Researcher: Which surface of the target does this binder cover?

Modeller: It covers a helix and the neighboring strand edge of a Roadblock/LAMTOR2 domain-containing protein from Desulfonauticus, along with the hydrophobic side chains between them. All structures and binding outcomes here are computed, not measured.

Researcher: The target sequence is: MSNILDRLTSLEGVKGVWISVGGRKKSKILLSLDDRVKEQLEQVVNYCQEIVKGEKIVLGCKTEYDFFLINVFSSDTYVVVWAGETIDSAILKMEIDIILEEFFENNKSLFKKFKFW

The starting minibinder, 64 residues long, is: SLIEEAREFARKIREPLSGLGDPIEVRAEEFQRLFRKRGLDKEFEAVNAELKELYGVELKPVSQ

This is the structural model for those sequences.
Amino acid sequence: MSNILDRLTSLEGVKGVWISVGGRKKSKILLSLDDRVKEQLEQVVNYCQEIVKGEKIVLGCKTEYDFFLINVFSSDTYVVVWAGETIDSAILKMEIDIILEEFFENNKSLFKKFKFW
Amino acid sequence: SLIEEAREFARKIREPLSGLGDPIEVRAEEFQRLFRKRGLDKEFEAVNAELKELYGVELKPVSQ
């Protein structure tokens, strides 16, 4: 079983990752992030969790110094990746997408159990 | 309506994002697919331009 946090933080330029899978939250944060910024990211994710339906929500937020890629799959499942400004966001997104696809494909039976309750 | 949903979405995500610094680019993929699926391409382009101007939010794919 792969550790999705380790795979994502091993990508070049990634400074931190927060995940929730079925409501179980984990993070691996390599550099300090301002508590205010963390709260603001949480507000965005919370809103996305309230409105997400059959299709995931994907947000790319690029500032002068940072890039945040936010994937909200359901009300209880999301992945937030924090990276630096110098990262080619298209390449990084492609690499993240591959890791996410592999992770959720390998856990497909668990995902079906949550759906069929 | 889908247009109103897109406006609400852009407004709701923009407010907390203002604290990340001055966002240069915000992209959200969900709505372009929805508008295209319903044949609302002209409406999509209009609302996307509106939301970019008002909130700095583009409803286009994150990738290039």
């Amino acid at each position: 079983m792969s550790n999705i946090l380790d795979r994502l933080t091993s990508l070049e330029g990634v400074k931190g990752v927060w995940i929730s899978v079925g409501g179980r939250k984990k993070s691996k944060i390599l550099l300090s992030l301002d508590d205010r910024v963390k709260e603001q990211l949480e507000q965005v994710v919370n809103y996305c969790q309230e409105i997400v339906k059959g299709e995931k929500i994907v947000l790319g937020c690029k500032t002068e110094y940072d890039f945040f890629l936010i994937n909200v799959f359901s009300s209880d499942t999301y992945v937030v990746v924090w990276a630096g400004e110098t990262i080619d966001s298209a390449i990084l997104k492609m690499e993240i997408d591959i890791i996410l696809e592999e992770f959720f494909e390998n856990n497909k039976s668990l995902f079906k159990k949550f759906k069929f309750w | 309506s889908l247009i109103e949903e897109a406006r609400e979405f852009a407004r709701k995500i923009r407010e907390p994002l203002s604290g990340l610094g001055d966002p240069i680019e915000v992209r959200a993929e969900e709505f372009q697919r929805l508008f295209r699926k319903r044949g609302l391409d002209k409406e999509f382009e209009a609302v996307n331009a509106e939301l970019k101007e008002l909130y700095g939010v583009e409803l286009k794919p994150v990738s290039q």

How do they fit together?

Modeller: Binder E25, R27 and E29 form backbone hydrogen bonds with target K62, G60 and V58, pairing strand with strand. F9, I13, P16 and L17, on the binder's first helix, cover a patch including target V44, Y47, I51 and L59. Binder R33 makes a salt bridge with target E55.

Researcher: Each step mutates the best design so far. What does I24V do?

Modeller: It makes no real difference in silico, so I24 stays. This strand residue only grazes target K62 and T63. The shorter valine rests against T63, with no evident benefit.

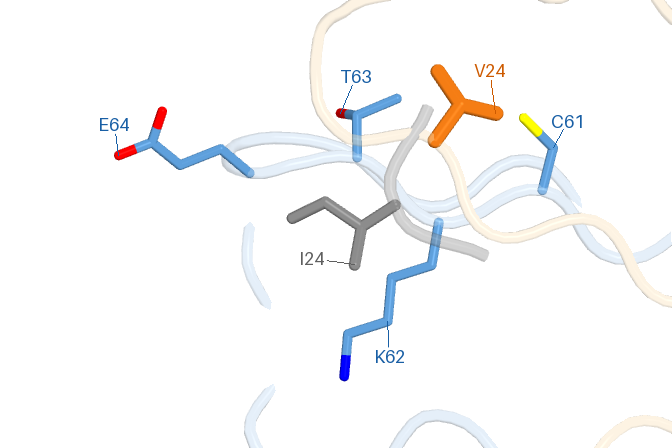
I24V is shown with the old side chain in gray, the new one in orange, and target C61, K62, T63 and E64 in blue. Throughout, dashed lines are the polar contacts of just the one model drawn; the description keeps to bonds found in a majority of the models.

Researcher: What about I13V+E30K?

Modeller: The calculation strongly disfavors the pair, and it is dropped. Binder I13 lay against target Y47 and L59, while loop residue E30 skimmed target I57. The variant has no reliable pose, so contacts cannot show which mutation matters.

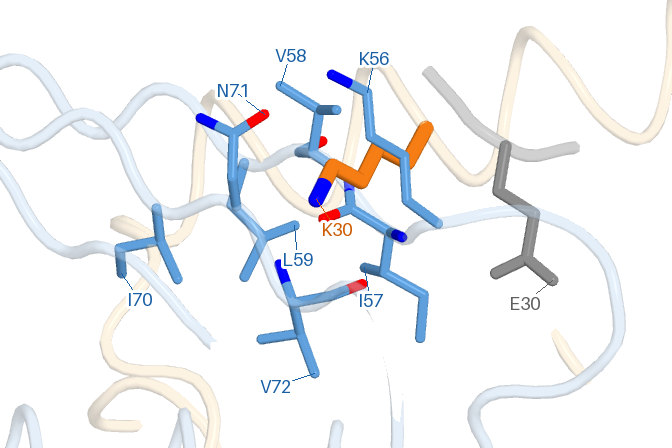
E30K is overlaid on the earlier design's pose, near target K56, I57, V58 and L59.

Researcher: And I13V+P23D?

Modeller: It performs about as well as the start in silico and is not kept. Valine preserves the contacts with target Y47 and L59, and loop position 23 remains marginal to the interface. That casts suspicion on E30K in the previous step, without isolating it.

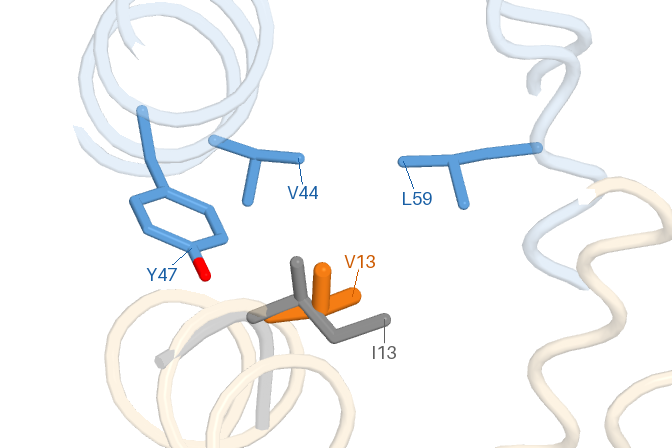
I13V appears beside target V44, Y47 and L59.

Researcher: How does E25R fare?

Modeller: The calculation is indifferent, and E25 stays. Both residues bond to target K62 through the backbone, which may explain why reversing the side chain's charge matters little.

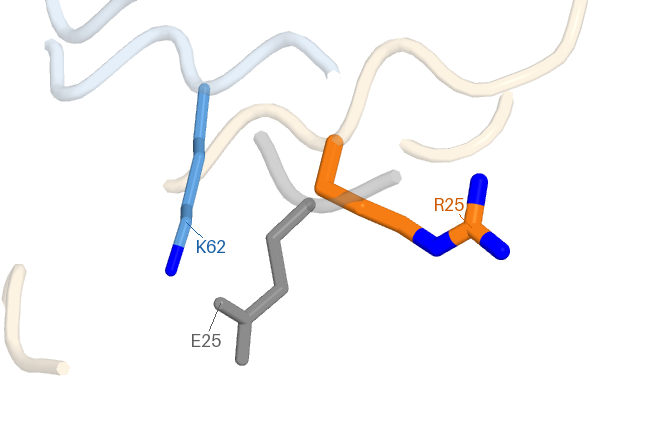
E25R is shown with target K62.

Researcher: What happens with F9L?

Modeller: It outperforms the start in silico and is carried forward. Phenylalanine touched target I51, I57 and L59, whereas leucine sits against Y47 and I51 on the target helix. Binder L34 gains contact with target E55, and binder I13 loses target Y47. These exchanges do not clearly explain the gain.

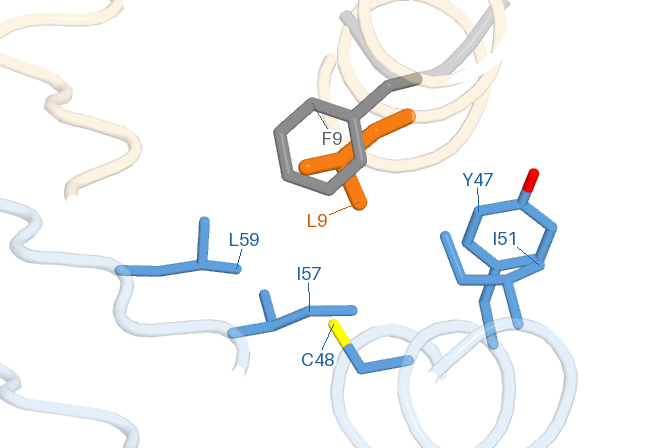
F9L appears among target Y47, C48, I51, I57 and L59.

Researcher: And E30D?

Modeller: The calculation favors it, so D30 joins L9. Glutamate leaned on target K56 but lay near the negative charge of target E55. The shorter aspartate only brushes target K56 and V58. Reduced repulsion is a plausible reason, though the lysine variant cautions against a simple charge rule.

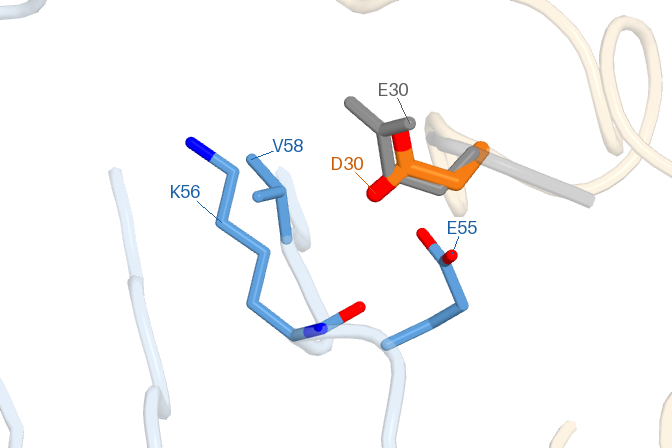
E30D is shown with target E55, K56 and V58.

Researcher: What does P16L+E25Y do?

Modeller: It underperforms badly in silico and is discarded. In the binder helix, leucine keeps target Q43 and V44 but trades Q40 for Y47. Y25 loses the backbone bond to target K62, and binder L17 and L20 lose contacts with target C61, L41 and F68. Either mutation could be responsible.

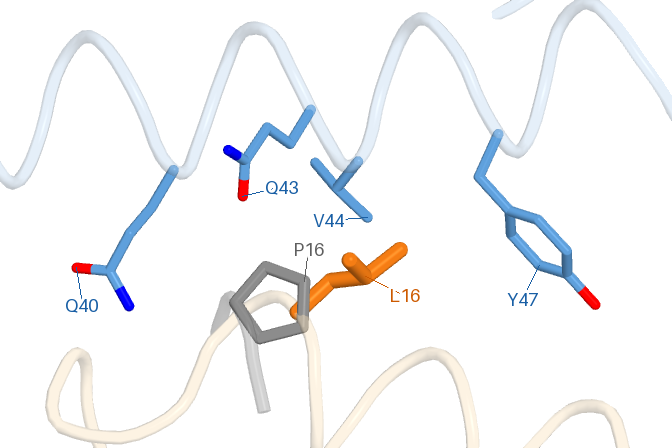
P16L appears beside target Q40, Q43, V44 and Y47.

Researcher: What about P16T+D30Y?

Modeller: This pair outperforms the best design so far in silico, and both mutations are kept. Threonine retains proline's contacts and adds a hydrogen bond from its backbone to target Q40. Where aspartate hardly reached the target, tyrosine lies against target I57 and hydrogen-bonds to the backbone of I51 and K53. Binder F31 also gains target I51, though L17 and L20 shed some contacts. The new bonds may help, but the credit cannot be divided.

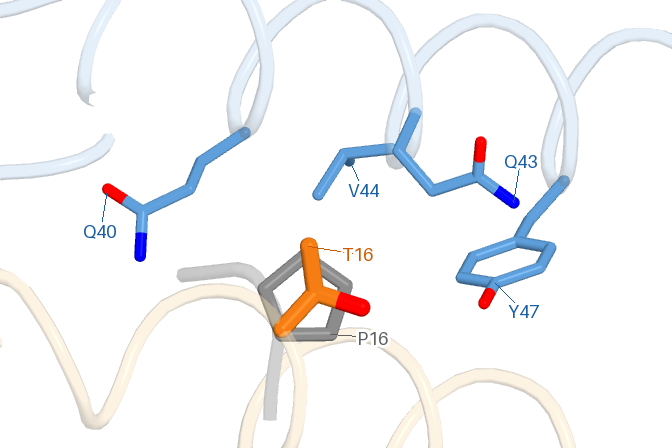
P16T is shown with target Q40, Q43, V44 and Y47.

Researcher: And L9F+Y30M?

Modeller: It is disfavored by the calculation and set aside. Phenylalanine adds contact with target I57 and L59. Methionine touches target E55 and I57 but, lacking a hydroxyl, gives up tyrosine's hydrogen bonds. Binder T16 also loses target Q40. The polar losses may outweigh the added packing.

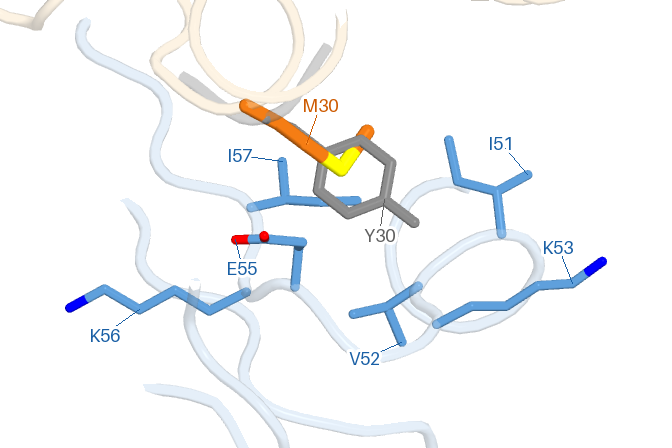
Y30M appears with target I51, K53, E55 and I57.

Researcher: How does I24L+V26P fare?

Modeller: It underperforms by a wide margin in silico, so neither mutation stays. Position 24 remains peripheral, while proline loosens valine's contact with target C61, and binder F31 loses target I51. Proline restricts the backbone and may distort the pairing strand, although its effect is not isolated.

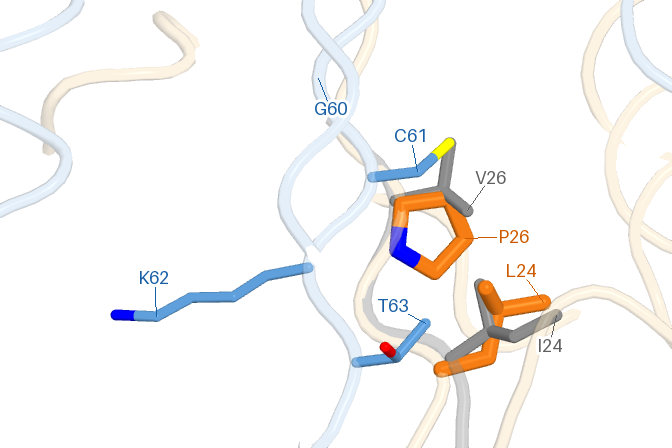
I24L+V26P is shown along target G60, C61, K62 and T63.

Researcher: What does L9F do alone?

Modeller: It comes out about even in silico, and L9 remains. The ring again reaches target I57 and L59, while binder T16 again loses target Q40. Leucine's earlier advantage thus seems to depend on context, and Y30M becomes the likelier liability in L9F+Y30M.

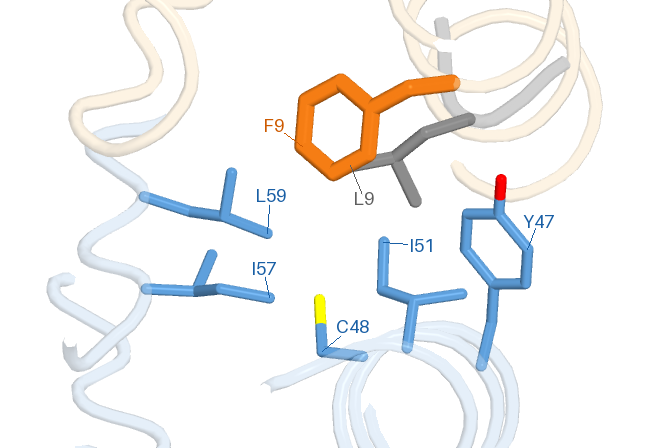
L9F appears among target Y47, C48, I51, I57 and L59.

Researcher: And F31M?

Modeller: The calculation heavily disfavors it, so F31 stays. From the binder's second helix, phenylalanine rested on target I51. Methionine finds no stable target contact, and binder L9 loses I51 too. The rigid ring may help organize this hydrophobic corner.

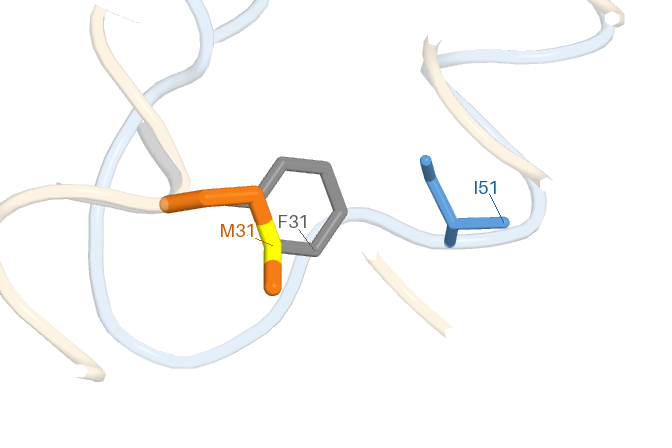
F31M is shown with target I51.

Researcher: What about D22E?

Modeller: The computed result is essentially unchanged, and D22 is retained. This loop aspartate only grazes target E64, and glutamate makes no lasting contact, so there is apparently little to lose.

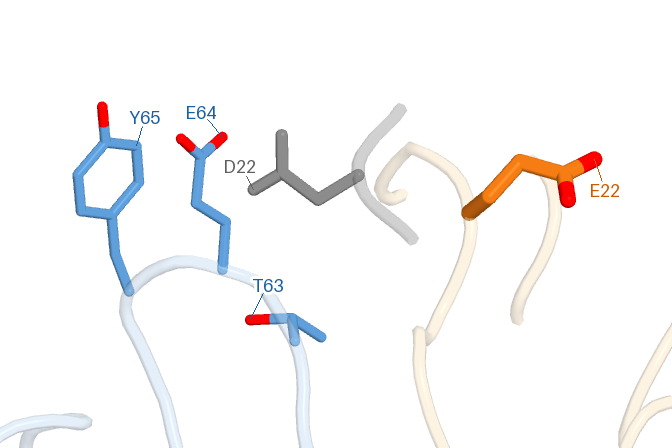
D22E appears near target T63, E64 and Y65.

Researcher: What happens with R27Y+R33E?

Modeller: The pair underperforms in silico and is dropped. Y27 keeps the strand's backbone bond to target G60 and adds packing against G60 and K93. In the second helix, E33 replaces a salt bridge to target E55 with like charges and loses a hydrogen bond to target K56. Repulsion is a reasonable suspect, but the mutations are not separated.

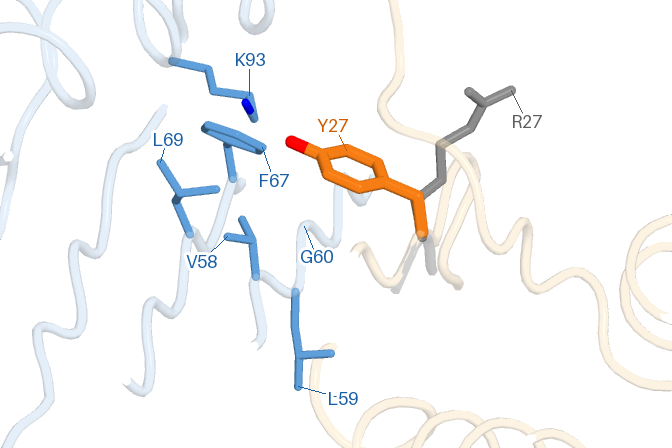
R27Y is shown with target V58, G60, F67 and K93.

Researcher: And L20V+E25I?

Modeller: It is strongly disfavored by the calculation and goes no further. Loop position 20 keeps target V37 and swaps Q40 for F68, I25 preserves the backbone bond to target K62, and binder F31 loses target I51. These modest changes leave so large a decline unexplained.

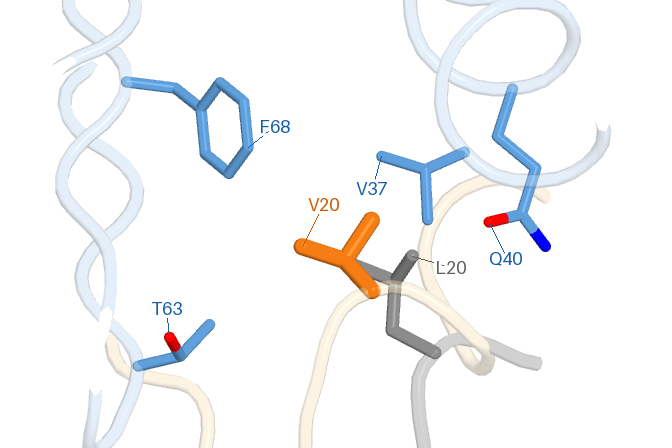
L20V appears with target V37, Q40, T63 and F68.

Researcher: How does L20P+Y30L fare?

Modeller: It greatly underperforms in silico and is rejected. Binder L20 touched target V37 and Q40, and Y30 bonded to the backbone of target I51 and K53. Leucine's side chain cannot make those bonds, and proline may constrain the loop, but the variant cannot be placed confidently enough to tell.

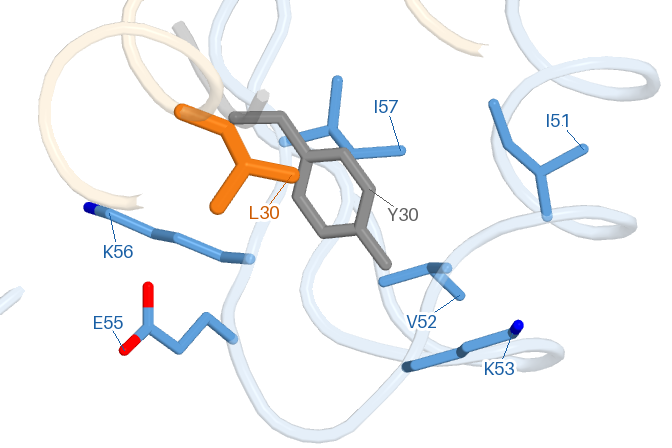
Y30L is shown with target I51, K53, E55 and I57.

Researcher: What does I3V+L20Q do?

Modeller: The calculation favors it, and both mutations are carried forward. Position 3, in the first helix, has no steady target contact before or after. Glutamine keeps leucine's contact with target V37, adds a hydrogen bond from its backbone to target T63, and also bonds to target D66. Binder E5 and E8 gain target I51 and Y47, while binder L9 trades target I51 for L59. Glutamine seems suited to this polar rim, though an indirect contribution from I3V remains possible.

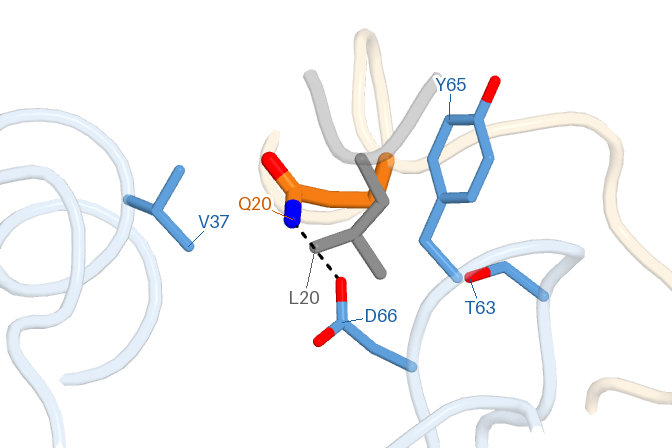
L20Q is shown near target V37, T63, Y65 and D66, with the old binder overlaid on the new pose.

Researcher: And E5V+V26W?

Modeller: It underperforms severely in silico and is not kept. Helix position 5 still touches target I51. Tryptophan reaches beyond valine's partner, target C61, to L59 and I70, but the pose shifts. Binder L9 loses target C48 and L59, and T16 loses its bond to the backbone of target Q40. The bulky ring may be displacing the binder helix, though E5V is not ruled out.

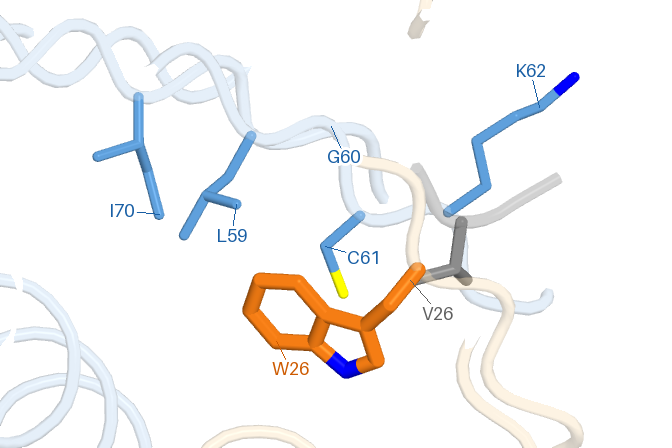
V26W appears beside target L59, G60, C61, K62 and I70.

Researcher: Which design is best overall?

Modeller: The one carrying I3V+F9L+P16T+L20Q+E30Y, which far outperforms the start in silico and has a confidently predicted interface. Its sequence is: SLVEEARELARKIRETLSGQGDPIEVRAEYFQRLFRKRGLDKEFEAVNAELKELYGVELKPVSQ

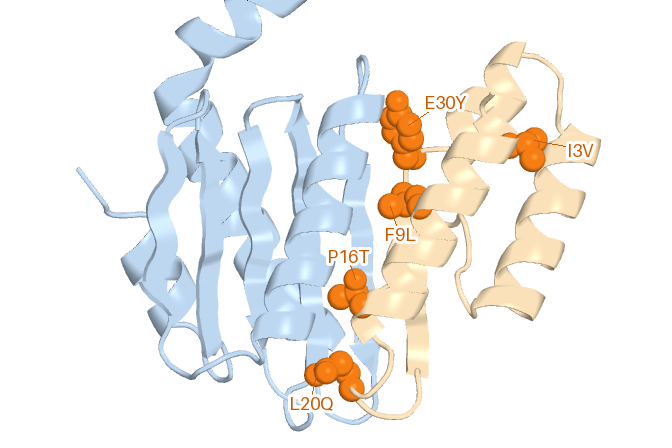
The final complex shows the target in pale blue and the binder in pale orange, with side chains that differ from the start as orange spheres.

Researcher: What does this target want from a binder?

Modeller: The predictions favor a binder strand, spanning positions 24 to 29, whose backbone pairs with target V58, G60 and K62, with compact V26 against target C61. Beside it, hydrophobic binder residues 9, 13 and 17 cover target Y47, L59 and F68.

Around that core, they favor binder side chains that both pack and form polar bonds: T16 at target Q40, Q20 at target T63 and D66, Y30 at the end of the target helix, and positive R33 at target E55. Aromatic F31 is also preferred over methionine, although it is not among the final direct contacts.

They argue against proline at binder position 20 or 26, tryptophan at 26, a negative charge at 33, and replacing Y30 with a nonpolar side chain. Those warnings come from paired mutations, so each remains an inference.